# Antibody Fv design against a bacterial FlgD/Vpr Ig-like domain

An arginine was the landmark of this site, reaching from a strand of the target to a pair of glutamates, a pair of leucines and a tyrosine on the starting antibody Fv. The target was a bacterial FlgD/Vpr Ig-like domain-containing protein. All structures and binding outcomes here were computed from modelled interfaces, and none was measured.

Target sequence: MKNSILSGPLNQKKQIPKKYALYQNYPNPFNPTTVIRYDLPFAGRVDLEIYNILGQRVKTLVSAYQSAGRKSVVWDGKNDAGNLVSSGIYIYRMKTAKFRKCLKLVVLK

Starting Fv: VH: QVQLVQSGAEVKKPGASVKVSCKASGYTFTSYAINWVRQAPGQGLEWMGLINAYFGEINYAQKLQGRVTMTTDTSTSTAYMELRSLRSDDTAVYYCARESQFLSLDYWGQGTLVTVSS VL: DIQMTQSPSSLSASVGDRVTITCKASQNVRFMLGWYQQKPGKAPKRLIYSASVLASGVPSRFSGSGSGTEFTLTISNLQPEDFATYYCQQGDKLPYTFGQGTKLEIK

The two are predicted to dock like this:
């Protein structure tokens, strides 16, 4: 028996994903906010950080132990001090015990 | 100032093991993975694997699976690479290198020559 | 595994020349491409990361471009210290892989 009413975007948030993933932020480019989605197949420590192109950390979005599941976090374009960053290209990086990935995002003002 | 300083050259016989050390300084050791890369004489660069102590992350090149062990000692900021069951084609310079935030190798050790000969 | 193929395998050039080295990936590696310089008896030194970003302390006569599967390293106004072997490296997927190298020799 398959319950077809459980398929779709909302059901995917309830299912434990089979693989780690880091998705392209949306909207991109963004103003004033963007959402970064990621998948955790196992509970564990997750770091998700924003860097400028020179490799300097701009913002820590996630640095915590998290349960398995489909996750999201909002970035409002502010650095760790709470100030808006300049428009341009930034890189966000997710790291766990078993996963690492970098993606680009674009801040508009 | 970031530095990676490796242990000295070694001469080994086939079937032996070698353990190369890589002492890091000038940065927070647990924030960056250490990669190991080797280069046989006159040849290009071959990635061997990586380790990050903070996440417990270890990945080995499939070719070396079962013969290589990478470890760290965070109290001394030192990474180690042990290669077992050495063969003559394991003769190479072995490098440790720090993995940058954007997954390139930004700082390299000076290299350790390991010679495997009968 | 992602195969990285450099061309040419070697080239000769004179001081003051402009040279271009290409690197092709067998799969899309997005922007995750580094370039390294290695002189005889020395460790590699990173020149370019993220395909086009110049590493700190690297002269501006070096530049990188490309994305996806094709990348170039350009060296303008060649200097005596630039005669070396150059490697590309993808960092998009494990195992990380290097091109076979390009030896740049004095003419």
């Amino acid at each position: 028996m398959k319950n077809s009413i459980l398929s779709g975007p909302l059901n995917q948030k309830k299912q434990i994903p089979k693989k780690y993933a880091l998705y392209q932020n949306y909207p991109n480019p963004f103003n004033p906010t963007t959402v970064i989605r990621y998948d955790l197949p196992f509970a564990g420590r997750v770091d998700l950080e924003i860097y400028n192109i020179l490799g300097q950390r701009v913002k820590t979005l996630v640095s915590a132990y998290q349960s398995a599941g489909r996750k999201s976090v909002v970035w409002d374009g502010k650095n760790d001090a709470g100030n808006l960053v300049s428009s341009g290209i930034y890189i966000y990086r997710m790291k766990t015990a078993k996963f690492r990935k970098c993606l680009k995002l674009v801040v508009l003002k | 100032q970031v530095q990676l300083v490796q242990s000295g050259a070694e001469v080994k016989k086939p079937g032996a093991s070698v353990k190369v050390s890589c002492k890091a300084s000038g940065y927070t050791f647990t924030s960056y993975a250490i990669n190991w890369v080797r280069q046989a004489p006159g040849q290009g660069l071959e990635w061997m694997g990586l380790i990050n102590a903070y996440f417990g992350e270890i990945n080995y090149a499939q070719k070396l699976q079962g013969r290589v062990t990478m470890t760290t000692d965070t109290s001394t900021s030192t990474a180690y690479m042990e290669l077992r069951s050495l063969r003559s084609d394991d003769t190479a310079v072995y490098y440790c290198a720090r993995e940058s935030q954007f997954l390139s190798l930004d700082y390299w050790g000076q290299g350790t020559l390991v010679t495997v000969s009968s | 595994d992602i195969q990285m193929t450099q061309s040419p395998s070697s080239l000769s050039a004179s001081v003051g020349d402009r040279v271009t080295i290409t690197c092709k990936a067998s799969q899309n590696v997005r922007f995750m491409l580094g370039w390294y310089q290695q002189k005889p008896g020395k460790a590699p030194k990173r020149l370019i990361y993220s395909a086009s970003v110049l590493a700190s302390g690297v002269p501006s006569r070096f530049s990188g471009s490309g994305s996806g599967t094709e990348f170039t390293l350009t060296i303008s106004n060649l200097q005596p210290e630039d005669f070396a072997t150059y490697y590309c490296q993808q960092g998009d997927k494990l195992p990380y892989t290097f091109g076979q190298g390009t030896k740049l020799e004095i003419k």

HC and LC denote the antibody's heavy and light chains, and numbering runs sequentially along each chain. The landmark arginine was target R100. Each variant was built on the parent, the best design up to that point.

## 1. HC E57Y and LC R30Q

With HC E57Y and LC R30Q, predicted binding deteriorated sharply. In the parent, HC E57 in CDR-H2 formed a salt bridge with target R100 and lay against A97, while LC R30 in CDR-L1 hydrogen-bonded to the backbone of target C102. Tyrosine cannot supply the negative charge, which may have mattered, but the variant had no reliable pose in which to check. The starting design remained the parent.

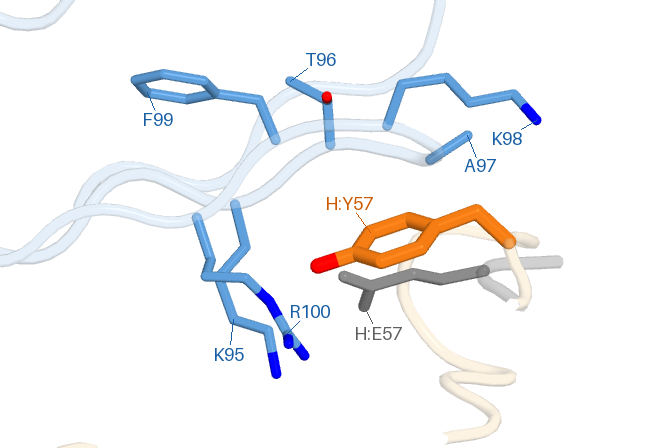
HC E57Y overlaid on the parent's pose near target A97 and R100, with the old side chain gray, the new one orange and target residues blue. Here and below, any dashes link polar atoms that lie close in one sampled model; only those that persist from model to model count as bonds in the text.

## 2. HC F55L and LC F31Y

The affinity of the HC F55L/LC F31Y variant was estimated to be far below the parent's. HC F55 in CDR-H2 had covered target D47, K95, T96 and A97, and LC F31 in CDR-L1 had rested on target I91, C102, L103 and K104. Leucine offers less flat surface, and tyrosine adds a polar group. Either might have disturbed the packing, but no convincing pose emerged, and both were dropped.

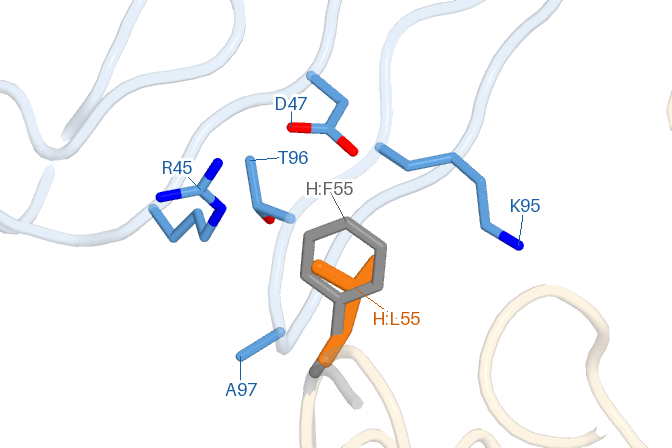
HC F55L overlaid on the parent's pose beside target D47, K95, T96 and A97.

## 3. HC Q101W and LC R30F

HC Q101W with LC R30F greatly weakened predicted affinity. HC Q101 in CDR-H3 had lain against target Y51 and hydrogen-bonded to the G55 backbone, and LC R30 had bonded to the target C102 backbone. Bulky aromatics may have suited these polar roles poorly, although the new contacts could not be modelled reliably. The parent stood.

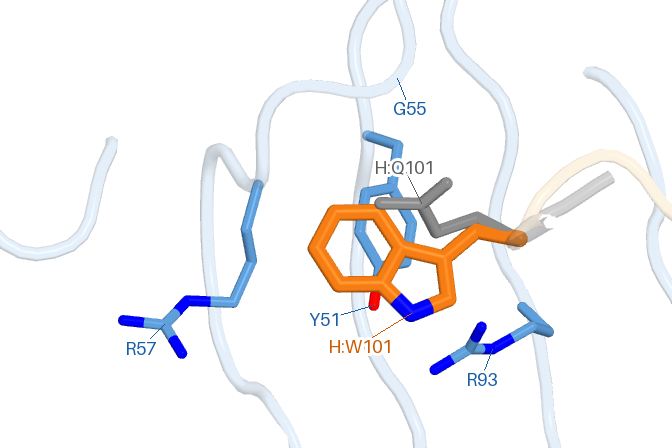
HC Q101W overlaid on the parent's pose near target Y51, G55 and R93.

## 4. LC R30G/Y49Q

With LC R30G/Y49Q, the Fv was predicted to bind about as well as before. LC R30 and the framework residue LC Y49 had hydrogen-bonded to the backbones of target C102 and I53, respectively, and neither replacement kept a stable contact. HC Q101 traded its bond to target G55 for one to R93. LC D92 gained a salt bridge with target K101, though the like-charged LC K93 also came close to it. These shifts may have offset the losses. Neither substitution was kept.

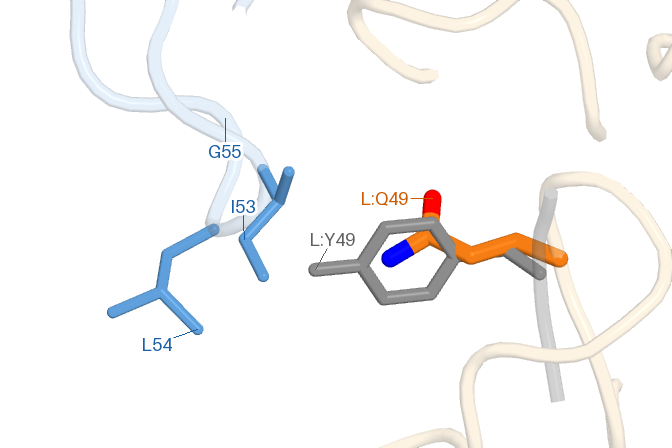
LC Y49Q beside target I53, L54 and G55.

## 5. HC Y54F/L103S

HC Y54F/L103S appeared to impair modelled binding severely. HC Y54 in CDR-H2 had packed against and hydrogen-bonded to target R45, while HC L103 in CDR-H3 had leaned on target R100 and C102. The variant gave up both a hydroxyl and a hydrophobic side chain, and its uncertain pose left their shares unresolved. It was set aside.

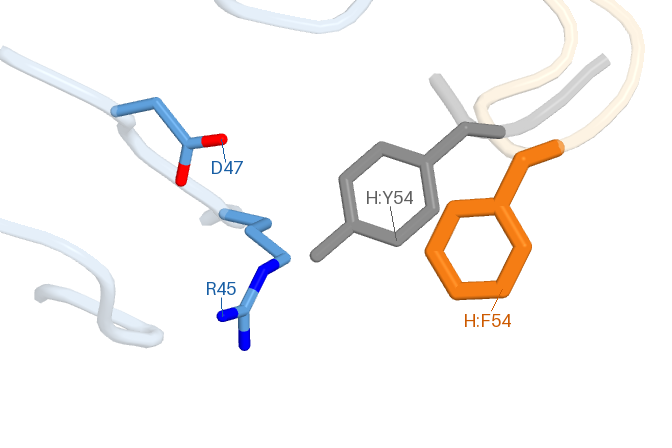
HC Y54F overlaid on the parent's pose near target R45 and D47.

## 6. HC N52D/F55Y

With HC N52D/F55Y, predicted binding improved. HC N52 in CDR-H2 had only grazed target K95, whereas aspartate formed a salt bridge with it. HC Y55 kept the phenylalanine's packing, extended it to target R45 and hydrogen-bonded to D47. HC E99 also paired with target K95, and the HC Q101 backbone bonded to target R93. Both substitutions plausibly helped by giving charged target groups a partner at little cost in shape. This variant became the parent.

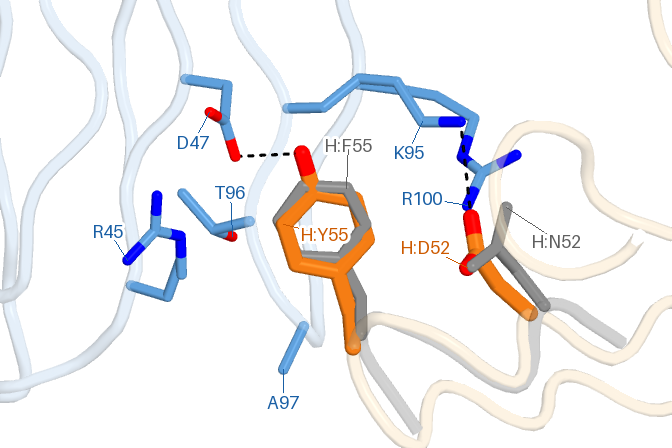
HC N52D/F55Y with target R45, D47 and K95.

## 7. HC Y54I/Y55W

For HC Y54I/Y55W, predicted binding stayed roughly level. HC I54 still packed against target R45 but lost the hydrogen bond. HC W55 covered the same patch as tyrosine, bonding to the target R45 backbone instead of D47. The salt bridges from HC E57 to target R100 and HC E99 to target K95 disappeared, and the contacts did not explain why this cost so little. The parent was retained.

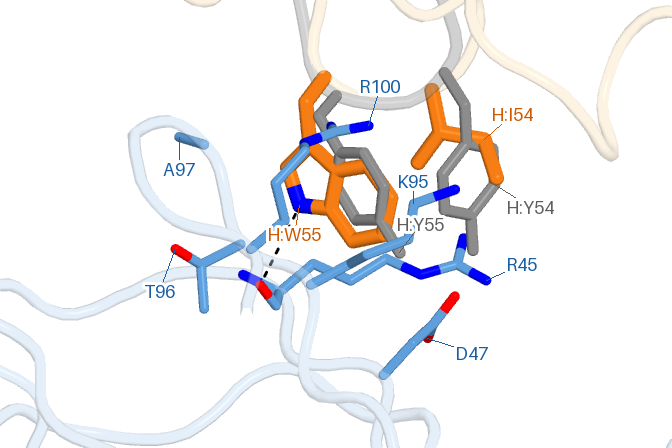
HC Y54I/Y55W with target R45, D47, K95 and A97.

## 8. HC F102S and LC Y49L

The HC F102S/LC Y49L variant's affinity was estimated to be much lower than the parent's. HC F102 in CDR-H3 had filled a largely hydrophobic patch of target Y51, I53, G55 and I91, where serine made no lasting contact. LC Y49, bonded in this parent to the target L54 backbone, became a leucine that only brushed I53. HC Q101 also lost its bonds to target G55 and R93. Since LC Y49 had been replaced harmlessly in variant 4, the vacated patch was the likelier cause. Both substitutions were discarded.

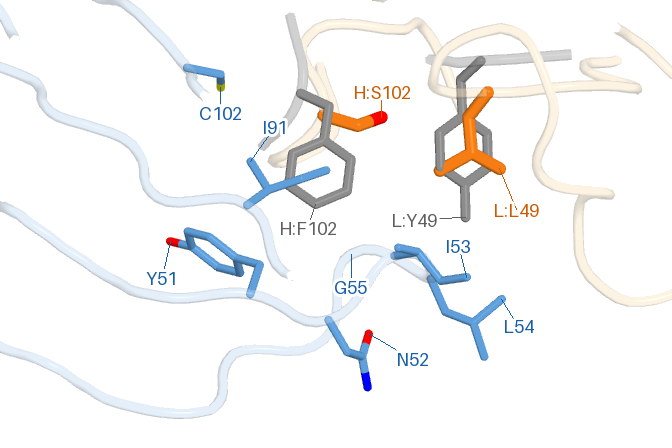
HC F102S and LC Y49L beside target Y51, I53, L54, G55 and I91.

## 9. HC D52S/Y55F

HC D52S/Y55F weakened predicted affinity. HC S52 lost the salt bridge to target K95, and HC F55 kept its packing but could not hydrogen-bond to target D47, which HC Y54 picked up instead. This supported the value of the polar pairings from variant 6 without separating them. The parent kept D52 and Y55.

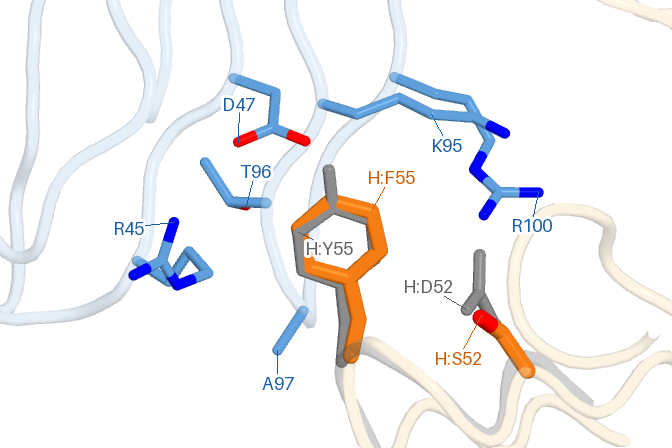
HC D52S/Y55F near target D47 and K95.

## 10. HC D52N/L103K

With HC D52N/L103K, the Fv was expected to bind far less tightly. Asparagine removed the charge that had paired with target K95, and lysine put a positive charge where HC L103 had packed against target R100 and C102. No dependable pose was found. The starting design had held its pose with HC N52, so repulsion of the lysine by this basic surface seemed the likelier problem. Neither change was carried forward.

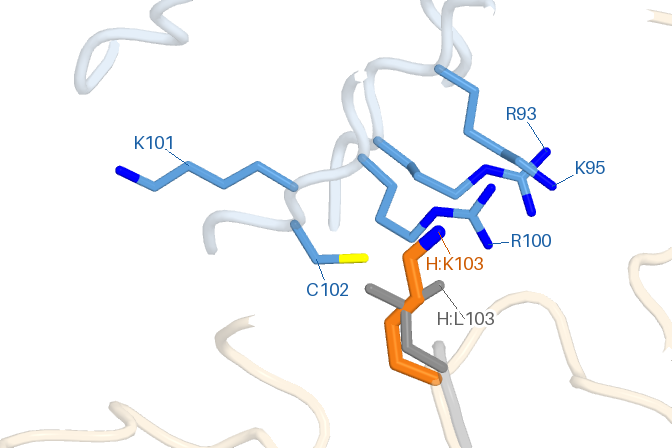
HC L103K overlaid on the parent's pose among target R93, K95, R100 and C102.

## 11. HC Y55W/E99L

HC Y55W/E99L appeared to impair modelled binding. HC W55 kept its packing but lost the bond to target D47. HC E99 in CDR-H3 had formed salt bridges with target K95 and R100, while leucine merely lay against R100. HC E57 gained a bridge to target K95, but HC L50 left target R100 and HC Q101 lost its bond to target R93. Tryptophan had been tolerated in variant 7, which cast suspicion on the lost acid. The parent was unchanged.

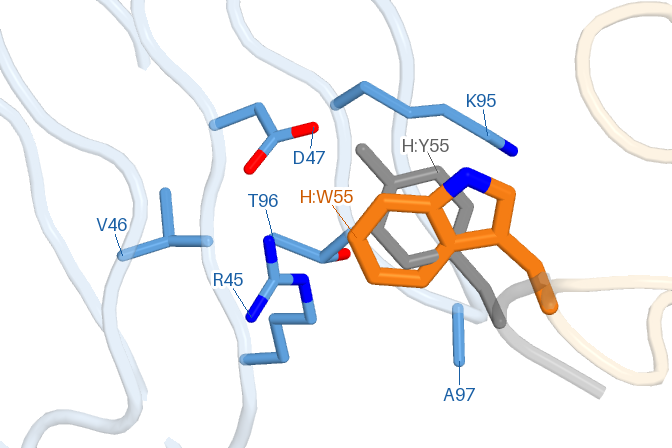
HC Y55W against target R45, D47, K95, T96 and A97.

## 12. HC A33G and LC F31Y

With HC A33G and LC F31Y, predicted binding weakened greatly. Glycine in CDR-H1 gave up a marginal contact with target R100. LC Y31 hydrogen-bonded to the backbone of target C102, L103 and K104 but lost phenylalanine's packing on I91 and L103. The links from HC E99, HC Q101 and LC Y49 to target K95, R93 and L54, respectively, also went. The new bonds may have come at the price of a poorer overall fit, though glycine could also have loosened its loop. Neither was adopted.

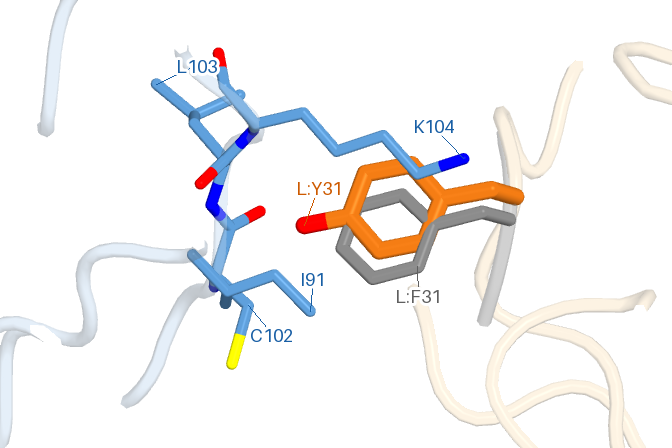
LC F31Y beside target I91, C102, L103 and K104.

## 13. HC L103W and LC F31Y

For HC L103W with LC F31Y, predicted binding fell steeply. Tryptophan may have been too large for the leucine's place against target R100 and C102, and tyrosine again altered the ring that had packed on target I91. With no trustworthy pose, neither could be singled out, and the parent stood.

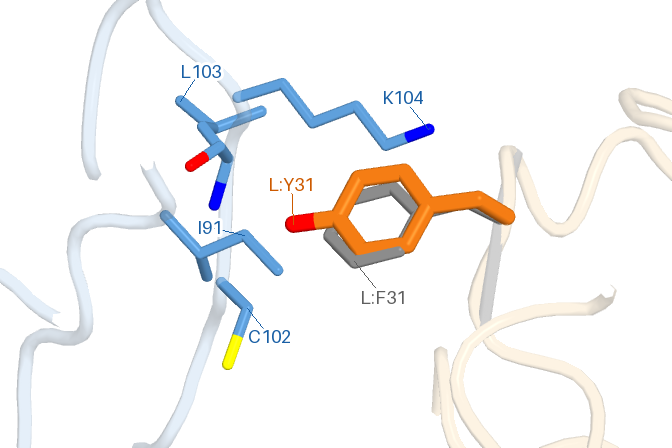
LC F31Y overlaid on the parent's pose near target I91, C102, L103 and K104.

## 14. HC F102L and LC V53T

The HC F102L/LC V53T variant's affinity was estimated to exceed the parent's. HC L102 still packed on target Y51, G55 and I91, though no longer on I53. LC T53 in CDR-L2, like valine, only skimmed target I53 and L54. HC Q101 gained hydrogen bonds to target Y51 and R93 in place of its bond to G55, LC Y49 settled against target L54, and HC E99 lost its bridge to target K95. Leucine may have kept the patch covered while letting its neighbors fit better, although threonine's share was unknown. This variant became the parent.

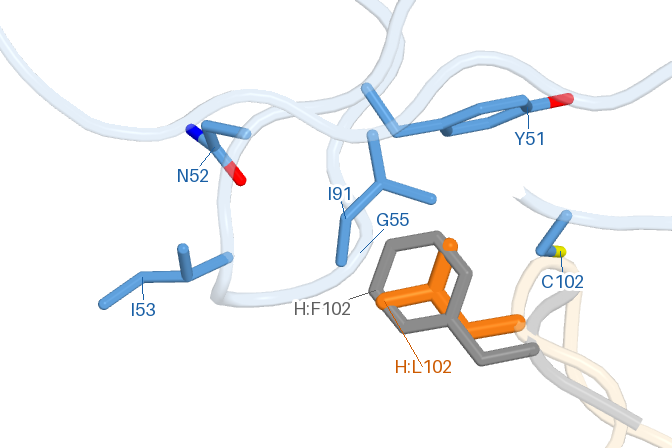
HC F102L among target Y51, I53, G55 and I91.

## 15. HC E99L and LC T53A

HC E99L with LC T53A lowered predicted affinity. HC L99 replaced the salt bridge to target R100 with simple packing, and LC A53 lost threonine's faint contact with target I53 and L54. LC Y49 gained a bond to the target I53 backbone, but HC L50 again left target R100, and HC Q101 lost its Y51 bond and its backbone bond to target R93. The resemblance to variant 11 suggested that the arginine needed this acid. The parent was kept.

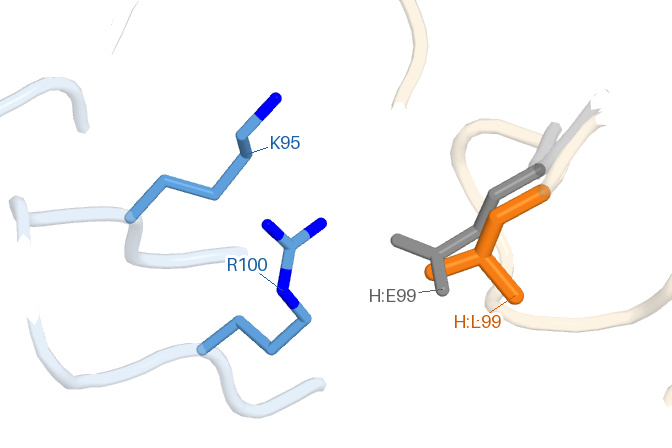
HC E99L near target K95 and R100.

## The best design

Variant 14 was the best overall, carrying HC N52D/F55Y/F102L and LC V53T. It was predicted to bind far better than the starting Fv, with a confidently modelled interface.

Final Fv: VH: QVQLVQSGAEVKKPGASVKVSCKASGYTFTSYAINWVRQAPGQGLEWMGLIDAYYGEINYAQKLQGRVTMTTDTSTSTAYMELRSLRSDDTAVYYCARESQLLSLDYWGQGTLVTVSS VL: DIQMTQSPSSLSASVGDRVTITCKASQNVRFMLGWYQQKPGKAPKRLIYSASTLASGVPSRFSGSGSGTEFTLTISNLQPEDFATYYCQQGDKLPYTFGQGTKLEIK

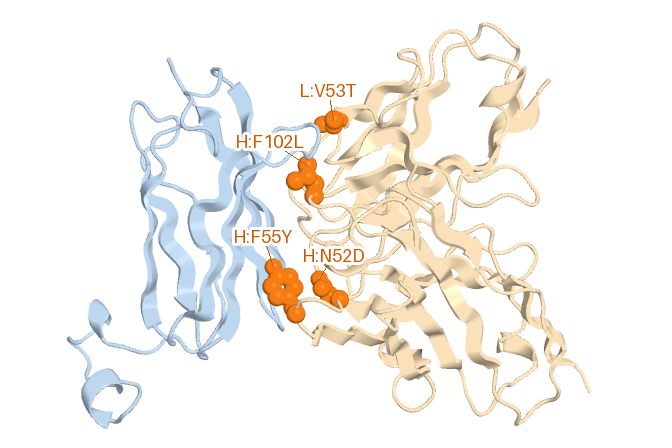
The final complex, with the target pale blue, the Fv pale orange and side chains that differ from the start shown as orange spheres.

## What this target wants

The predictions favored acids facing the target's basic residues: HC D52 for K95, and HC E99, supported by HC E57, for R100. They also favored an aromatic hydrogen-bond donor at HC 55, where tyrosine reached target D47, and a glutamine at HC 101 to engage target Y51 and R93.

Around these polar pairings, the favored packing was hydrophobic: leucine at HC 102 over target Y51 and I91, leucine at HC 103 against target R100 and C102, and phenylalanine at LC 31 over target I91 and L103. LC R30, LC Y49 and HC Y54 seemed more negotiable, since each was replaced in a variant with little predicted effect.

The predictions argued against removing the acids at HC 52 and 99, against serine at HC 102, against small polar, positive or bulky residues at HC 103, and against tyrosine at LC 31. Because every substitution was tried with a partner, these preferences remained inferences from paired changes.